# Design review: a minibinder against a DUF218 domain-containing protein

The binder covers a mostly hydrophobic surface formed by helices near the two ends of the target sequence. The target is a DUF218 domain-containing protein from Candidatus Azambacteria, and the sequence may be just one domain of it.

Target sequence: MNVISDVAHSYSTLFQCFFSWKVRTSSDAAMRGAQVILAQSFGLAGDGIPGGASNEAMAKIVRELHRQYELPMVLQWEIADCLIDLPMVGVVREHRKFGKYLDTREVLVQSFLVCKKQGWTRVIVVAHPDHIWRVKKVAEKLGLDVFIPDTSSVPYDPHSIQSWTRNKIRFIPREIAARLLYFIKDWL

Starting design, 68 residues: NKSNMTEEDMKELMKKYRKMQKKYTKLYETNPEDPEAFEKLFEEFKKELREFFKEKGLDDVDSDPEEF

Folding the sequences together gives this model.
């Protein structure tokens, strides 16, 4: 019964790790119920340098969502630092463990802790279109209700110092690896 | 010893997935109401993935290497 349902879920998740690259966007009605905007950065313009093509495009989307829905924001720093004129509730800058890479899950855990403190469970998530599936799955595993705006306009950044984020051919194999590592860790 | 996913790594990974998929299909056709058999199949596959990532130096892409 529950074991069979867990098996079917695991098989579906594993299939999605390889083959799910589009996520259904949420309606305006659904997003009007959200309590906060979260955002995951993609690419890095330089050491300590915010923005780049991908993050600037996402910052534009976050600005429009903030204007439209009047929501607080908890953002990863590469996006947040493109929006210095707006008040942030939280900015995720580094891993809580010294020296560790600030990965997708760590950003979401820190964002979730802010949401928990505020009593927020319904979140809009902004991320690169080829990254958003994993971001959504992790956020849902943490217990959040996730709404997805249209992020199809967010480009790859050909100048990112994170070479795997420069184009789709470089990114997709690494994203599949990350999805499978997250599957092993039961983070999806 | 970090490395990017090569085309060869991806092909090897796809081969492991397809092998697991064939075992899953066969199990579904012969013993669809045996949850322990399915759980064993997934744990075996996860073990193969952990070994693959450790061998390729990919086990610390988004995680603490001491947890693998």
């Amino acid at each position: 019964m529950n074991v069979i349902s867990d098996v079917a879920h695991s098989y579906s998740t594993l299939f999605q790790c390889f083959f799910s690259w589009k996520v259904r966007t949420s309606s305006d009605a659904a997003m009007r119920g959200a309590q906060v905007i979260l955002a995951q950065s993609f690419g890095l313009a330089g050491d300590g340098i915010p923005g780049g093509a991908s993050n600037e495009a996402m910052a534009k989307i976050v600005r429009e969502l903030h204007r439209q829905y009047e929501l607080p924001m908890v953002l990863q720093w590469e996006i947040a630092d493109c929006l210095i004129d707006l008040p942030m509730v939280g900015v995720v800058r580094e891993h809580r463990k010294f020296g560790k890479y600030l990965d997708t899950r760590e950003v979401l855990v820190q964002s979730f802790l802010v949401c928990k403190k505020q009593g927020w469970t319904r979140v809009i998530v902004v991320a690169h279109p080829d990254h958003i599936w994993r971001v959504k799955k992790v956020a849902e595993k943490l217990g959040l209700d996730v709404f997805i705006p249209d992020t199809s306009s967010v480009p790859y950044d050909p100048h990112s110092i994170q070479s795997w984020t420069r184009n789709k051919i470089r990114f997709i194999p690494r994203e599949i690896a990350a999805r499978l590592l997250y599957f092993i860790k039961d983070w999806l | 010893n970090k490395s990017n996913m090569t085309e060869e790594d991806m092909k090897e990974l796809m081969k492991k997935y397809r092998k697991m998929q064939k075992k899953y299909t066969k199990l579904y056709e012969t013993n669809p109401e045996d949850p322990e058999a399915f759980e064993k199949l997934f744990e075996e596959f996860k073990k193969e993935l952990r070994e693959f990532f450790k061998e390729k130096g990919l086990d610390d892409v988004d995680s603490d290497p001491e947890e693998f």

Nothing here is measured; all structures and effects on binding are computed.

At the start, binder helix 1 lies along target Y11, L14, F18 and F19 and extends to P173, I176 and L180. Helix 2 runs from target V3 and V7 to L181, F183 and I184, and the binder's C-terminal tail reaches target K100. Each trial mutates the working design, meaning the best binder so far, and is compared with it.

## Trial 1: R50->Y

With R50->Y, the binder is predicted to end up binding about as well as before. In helix 2, R50 rests against target I184, while tyrosine only grazes it, suggesting that this contact contributes little. The mutation is not kept.

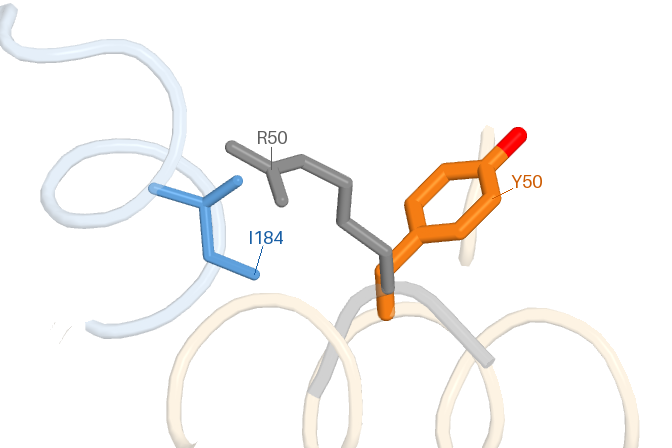
R50->Y beside target I184, with the old side chain in gray, the new one in orange and the target in blue. Dashes in these pictures mark polar contacts in a single prediction; only those that persist from model to model count as bonds in the text.

## Trial 2: L49->N and F68->M

The L49->N, F68->M mutant looks like a large step backward in predicted binding and is dropped. L49 in helix 2 sits against target L180 and I184, whereas tail residue F68 has no steady partner. The variant cannot be placed reliably. A polar amide in that hydrophobic patch is the likelier cause, though neither mutation is tested alone.

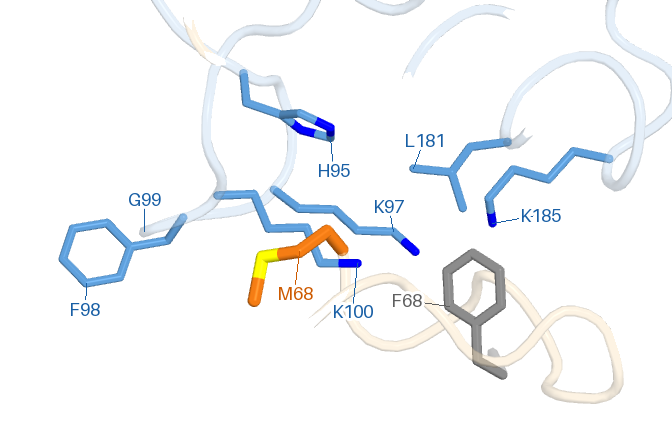
F68->M, laid onto the earlier design's pose, with target residues including F98, K100 and L181.

## Trial 3: P32->L

Once P32->L is introduced, the design becomes a weaker binder in the model, so proline stays. This loop residue brushes target I4, but leucine finds no lasting contact. The binder shifts, and its V61 leaves target L181. Proline may help by shaping the turn between the helices.

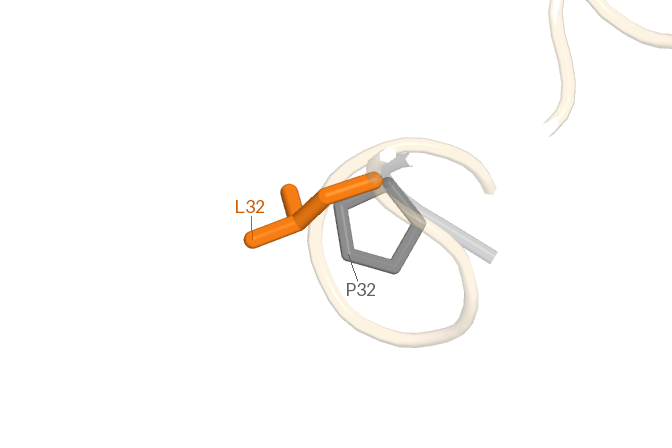
P32->L, with the old binder laid onto the new pose and no target residue near enough to draw.

## Trial 4: D62->I

Carrying D62->I, the modelled complex appears far less stable, and the mutation is rejected. D62 in the tail only skims target Y101, D103 and W187, yet isoleucine leaves the binder without a dependable placement. Such light contacts do not explain so large a loss.

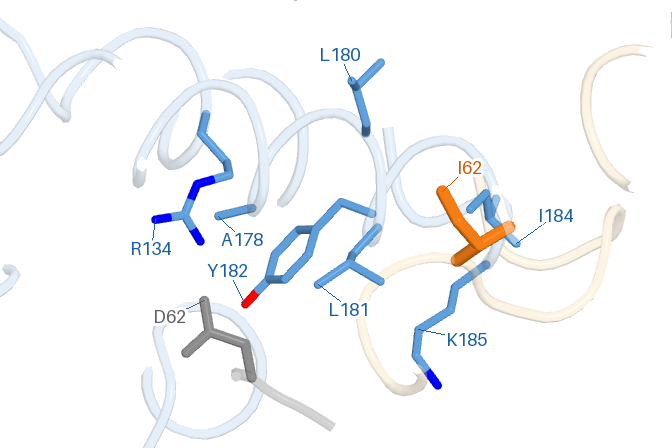
D62->I, laid onto the earlier design's pose, with target residues including R134, A178 and Y182.

## Trial 5: L58->W

Variant L58->W shows essentially no change in predicted affinity and is not kept. Loop residue L58 grazes target L181, and tryptophan adds only a light touch on A177. Elsewhere, gains such as a salt bridge from binder K46 to target D186 may be offset by lost packing against target L180 and I184.

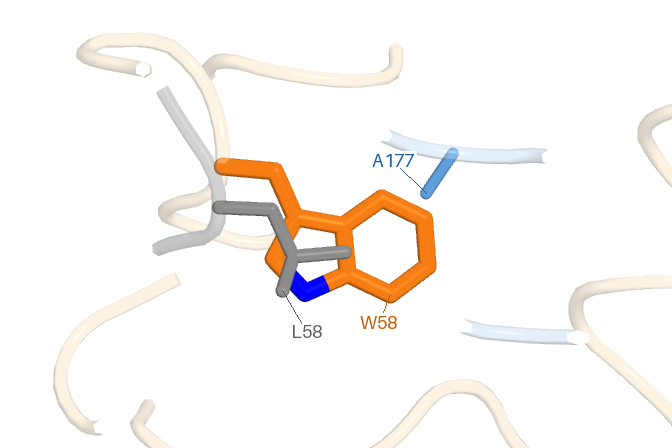
L58->W beside target A177.

## Trial 6: P32->V and F38->Y

Together, P32->V and F38->Y seem to hurt predicted binding, and both are dropped. Valine loses proline's slight contact with target I4, while either ring at binder position 38 meets target V7. The loss with P32->L makes proline removal a plausible cause, but the added hydroxyl cannot be ruled out.

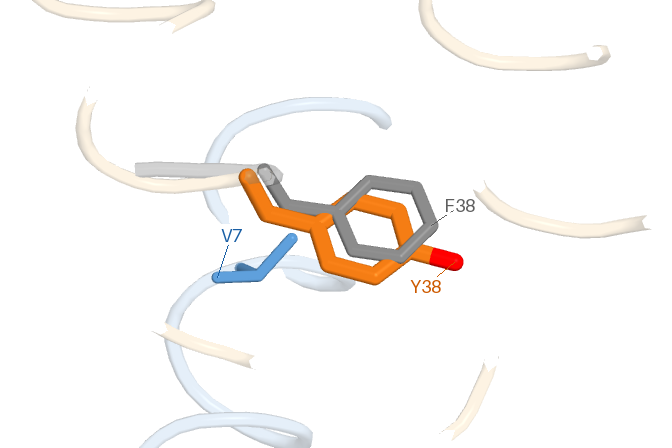
F38->Y beside target V7.

## Trial 7: D64->Q

As for D64->Q, the binder ends up binding far better in the prediction, and this becomes the working design. In the tail, D64 lies against target K100, whereas glutamine just reaches Y101. The binder repositions, and its N4 now hydrogen-bonds to the backbone of target R170 and R174 and leans on R174. The gain probably comes from this rearrangement more than from glutamine's own contact.

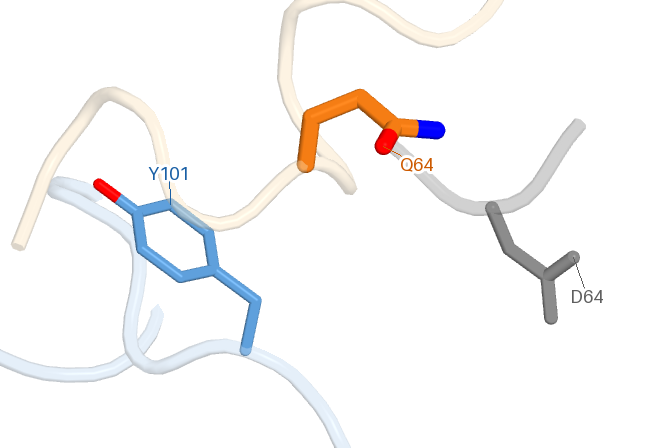
D64->Q near target Y101, with the old binder laid onto the new pose.

## Trial 8: F53->W and L58->R

The F53->W, L58->R mutant looks like a major setback for predicted binding and is discarded. F53 in helix 2 nestles among target A177, L180, L181 and I184, with binder L58 at the edge of that patch. No reliable arrangement emerges for the variant. Tryptophan may be too bulky, or arginine's charge may suit the site poorly.

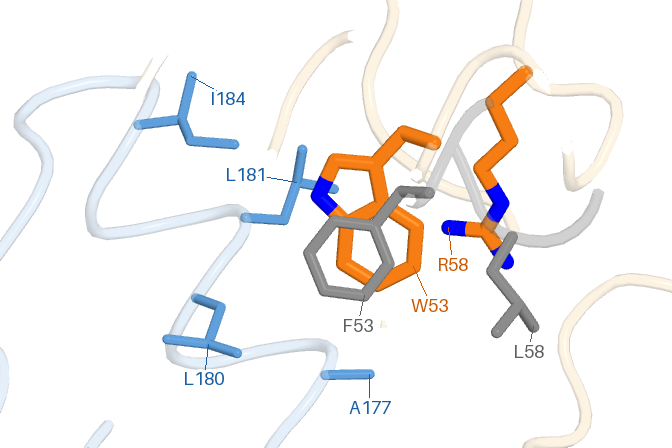
F53->W and L58->R with target A177, L180, L181 and I184.

## Trial 9: F53->M and D59->N

With F53->M and D59->N introduced, binding is predicted to weaken, so neither is kept. Methionine holds target A177 and L180 but loses L181 and I184. Binder position 59 skims target L181 either way. The likely explanation is that a flexible chain covers this patch less fully than a phenyl ring.

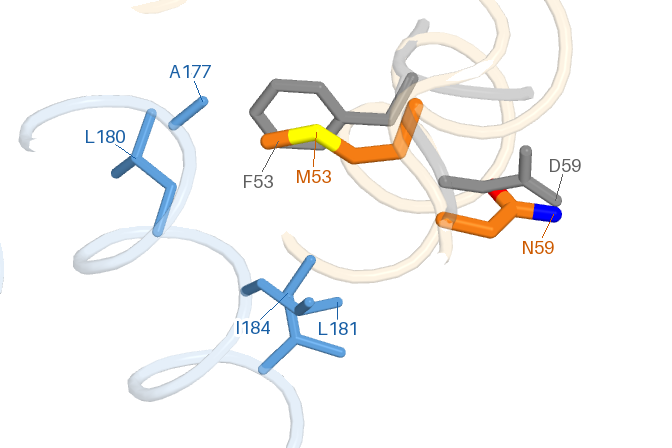
F53->M and D59->N with target A177, L180, L181 and I184.

## Trial 10: N4->Q

Carrying N4->Q, the computed complex appears less stable, and asparagine stays. Glutamine loses the hydrogen bonds to the backbone of target R170 and R174 and merely brushes W164 and R170. The binder's tail also loses packing against target Y182 and Q162. Both side chains end in an amide, so length appears to matter here.

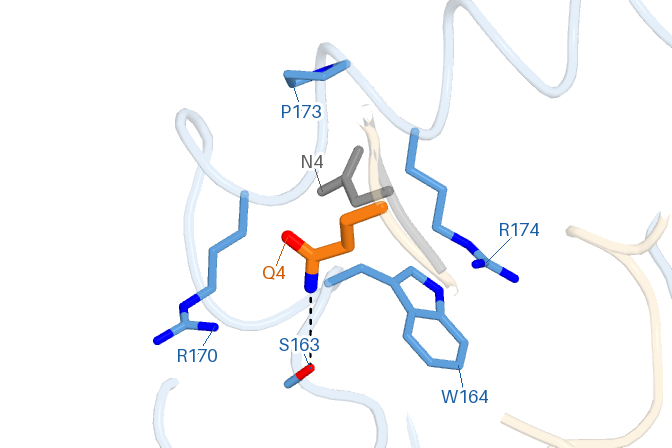
N4->Q with target residues including W164, R170 and R174.

## Trial 11: M14->K and Y17->F

The variant with M14->K and Y17->F shows a large loss in predicted affinity and is rejected. Both helix 1 positions keep their partners: lysine still meets target F18, and phenylalanine adds target F15 to L14, F18 and F19. Binder N4, however, loses its hold on the target. Charge beside an aromatic patch may be costly, but the missing hydroxyl could also contribute.

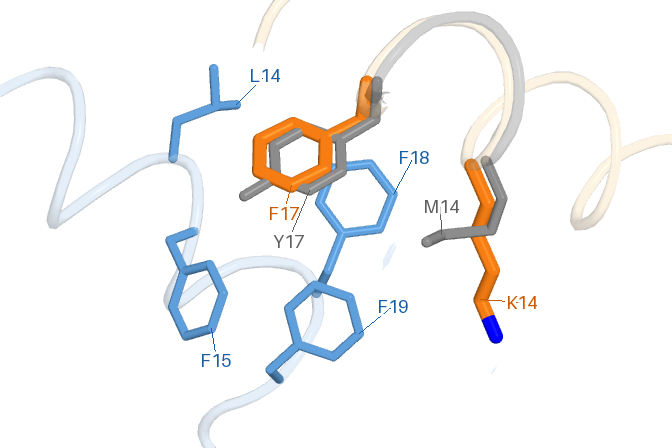
M14->K and Y17->F with target L14, F15, F18 and F19.

## Trial 12: M10->I and F42->W

M10->I with F42->W seems to hurt modelled binding badly, and the pair is dropped. Binder M10 normally contacts target P173 and I176, and binder F42 meets target V7, S10 and Y11. The variant has no trustworthy placement. Either isoleucine's branching or tryptophan's bulk could spoil the fit.

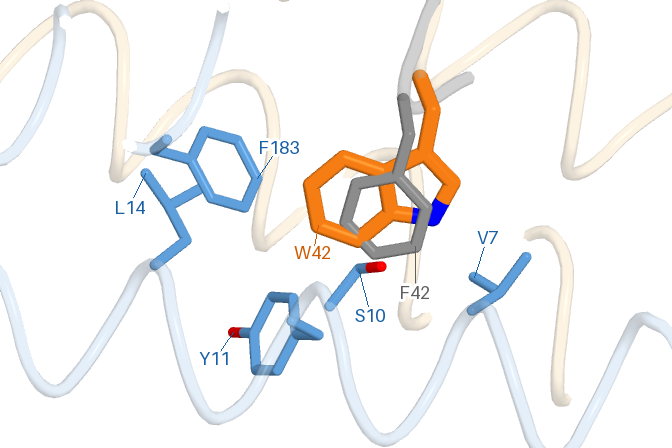
F42->W with target V7, S10, Y11, L14 and F183.

## Trial 13: N4->K and Y24->A

With N4->K and Y24->A, the binder is expected to bind far worse, and neither is kept. Lysine trades asparagine's hydrogen bonds for a positive charge near target R170, while alanine gives up most of tyrosine's contact with target Y11. The binder shifts, and its L13 leaves target F18. Repulsion and lost packing may both contribute.

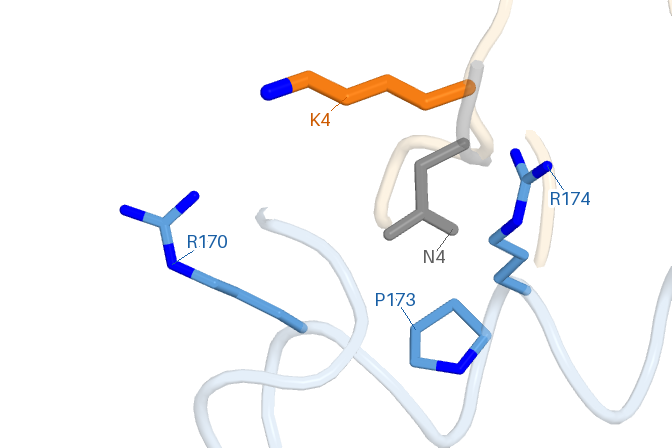
N4->K with target R170, P173 and R174.

## Trial 14: E39->R and P65->K

The E39->R, P65->K mutant looks like an improvement in predicted binding and becomes the working design. Locally, little changes: position 39 in helix 2 grazes target V7 instead of V3, and tail position 65 stays against target Y101.

Nearby, binder D62 gains packing against target D103 and a hydrogen bond to the backbone of T104. Binder V61 moves its packing from target R174 and L181 to A178. A better-seated tail may explain the gain, though neither mutation can be credited alone.

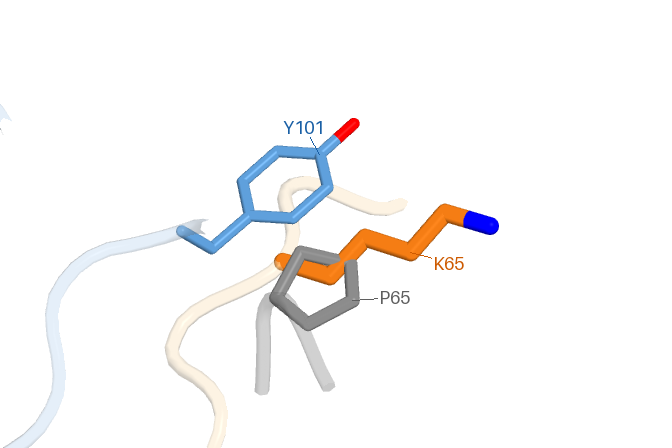
P65->K beside target Y101.

## Trial 15: E66->T

Once E66->T is introduced, predicted binding is neither clearly tighter nor weaker, so glutamate stays. E66 in the tail lies against target L44 and I161, close to the like-charged D47. Threonine keeps only the I161 contact, so relief from repulsion may balance lost packing.

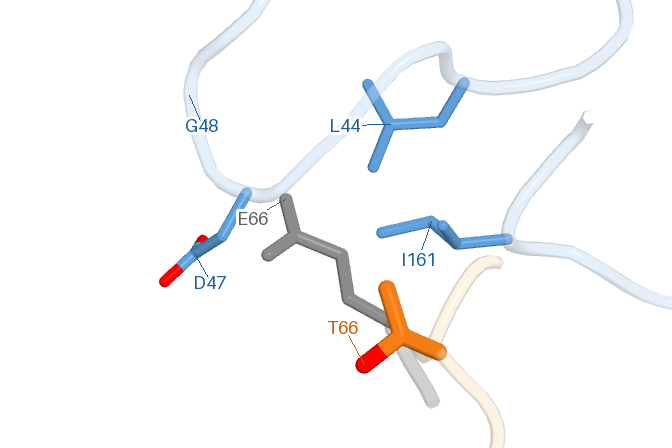
E66->T with target L44, D47, G48 and I161.

## Trial 16: M10->F

Carrying M10->F, the modelled complex appears less stable, and the mutation is dropped. Methionine spans target P173 and I176, whereas phenylalanine meets only I176. The contacts that binder V61 and D62 gain in trial 14 also disappear. A rigid ring may follow this surface less well than a flexible chain.

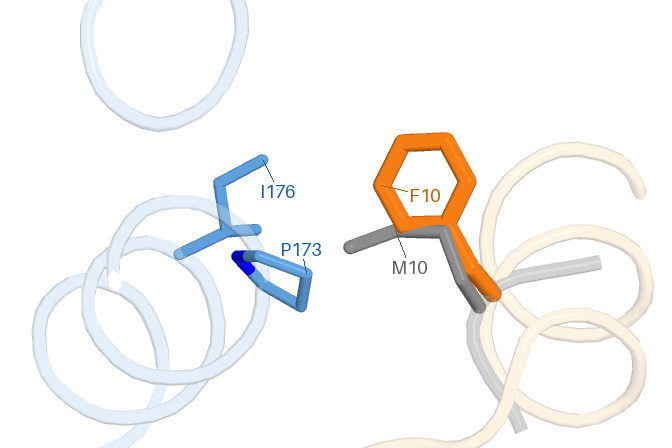
M10->F with target P173 and I176.

## Trial 17: T6->I and F42->L

The variant with T6->I and F42->L shows about the same predicted affinity and is not kept. Loop position 6 has no steady partner in either form. Leucine at 42 exchanges target S10 for F183 and stays against Y11, which now hydrogen-bonds to the binder backbone at 38 and 42. Binder N4 loses its hydrogen bonds, possibly cancelling those gains.

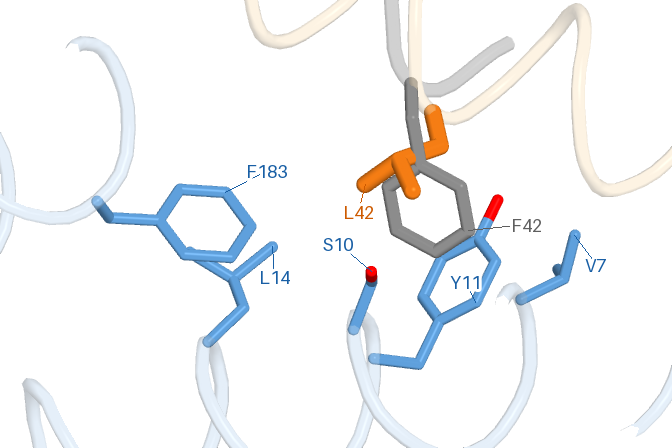
F42->L with target V7, S10, Y11, L14 and F183.

## Trial 18: F42->L and D59->E

F42->L with D59->E seems to help predicted binding, and both enter the working design. Leucine again meets target Y11 and F183, with the same hydrogen bonds from the binder backbone to Y11, although some packing against target V3, V7 and L14 is lost. Binder position 59 still only brushes target L181. This time binder N4 keeps its hydrogen bonds, which may explain the difference from trial 17, but F42->L is never tested alone.

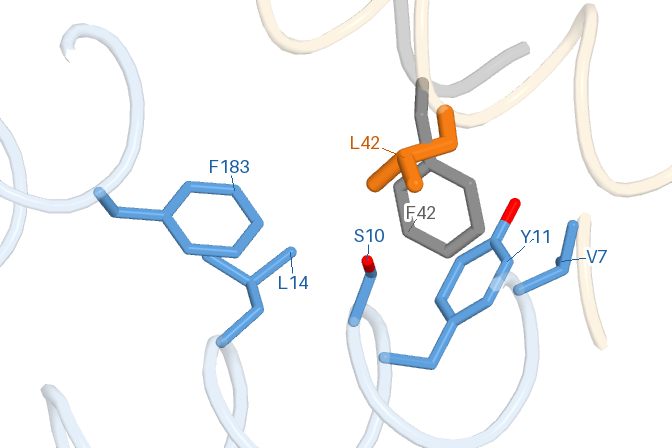
F42->L, in the D59->E variant, with target V7, S10, Y11, L14 and F183.

## The design with E39->R, F42->L, D59->E, D64->Q and P65->K

The trial 18 design is the best overall and is predicted to bind far better than the start, with a confidently modelled interface.

Final sequence: NKSNMTEEDMKELMKKYRKMQKKYTKLYETNPEDPEAFRKLLEEFKKELREFFKEKGLEDVDSQKEEF

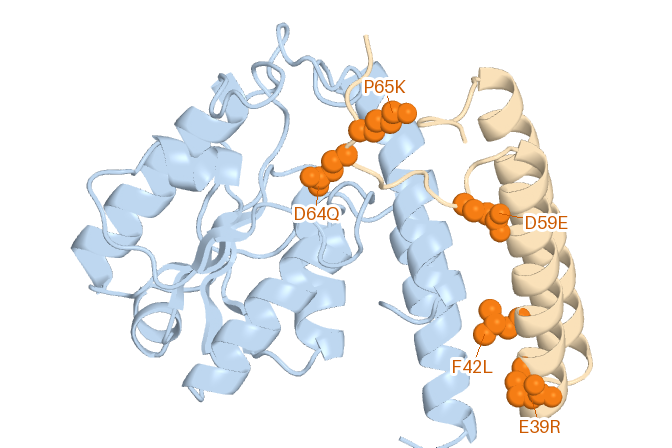
The whole final complex, with the target in pale blue, the binder in pale orange and side chains that differ from the start as orange spheres.

## What this target wants

The predictions favor a hydrophobic core of well-fitted side chains. Binder L13, M14 and Y17 cover target F18, while binder L49 and F53 cover the patch around target L180. Methionine is preferred to phenylalanine at 10. Paired mutations suggest keeping phenylalanine at 53 and using leucine at 42, where the backbone can hydrogen-bond to target Y11.

Outside that core, the predictions favor polar contacts. Position 4 suits asparagine, whose short amide reaches the backbone of target R170 and R174. Neutral glutamine in place of aspartate at 64 is the only gain traced to a single mutation, and in the final model it hydrogen-bonds to target Q76 and pairs backbones with L102. Aspartate suits binder position 62, where it ends up forming a salt bridge with target R134 and hydrogen bonds to T104 and Y182.

The predictions argue against replacing binder P32, lengthening N4 or putting isoleucine at 62. Less certainly, because the evidence comes from pairs, they also disfavor polar or charged residues at 14 and 49, and tryptophan at 42 or 53.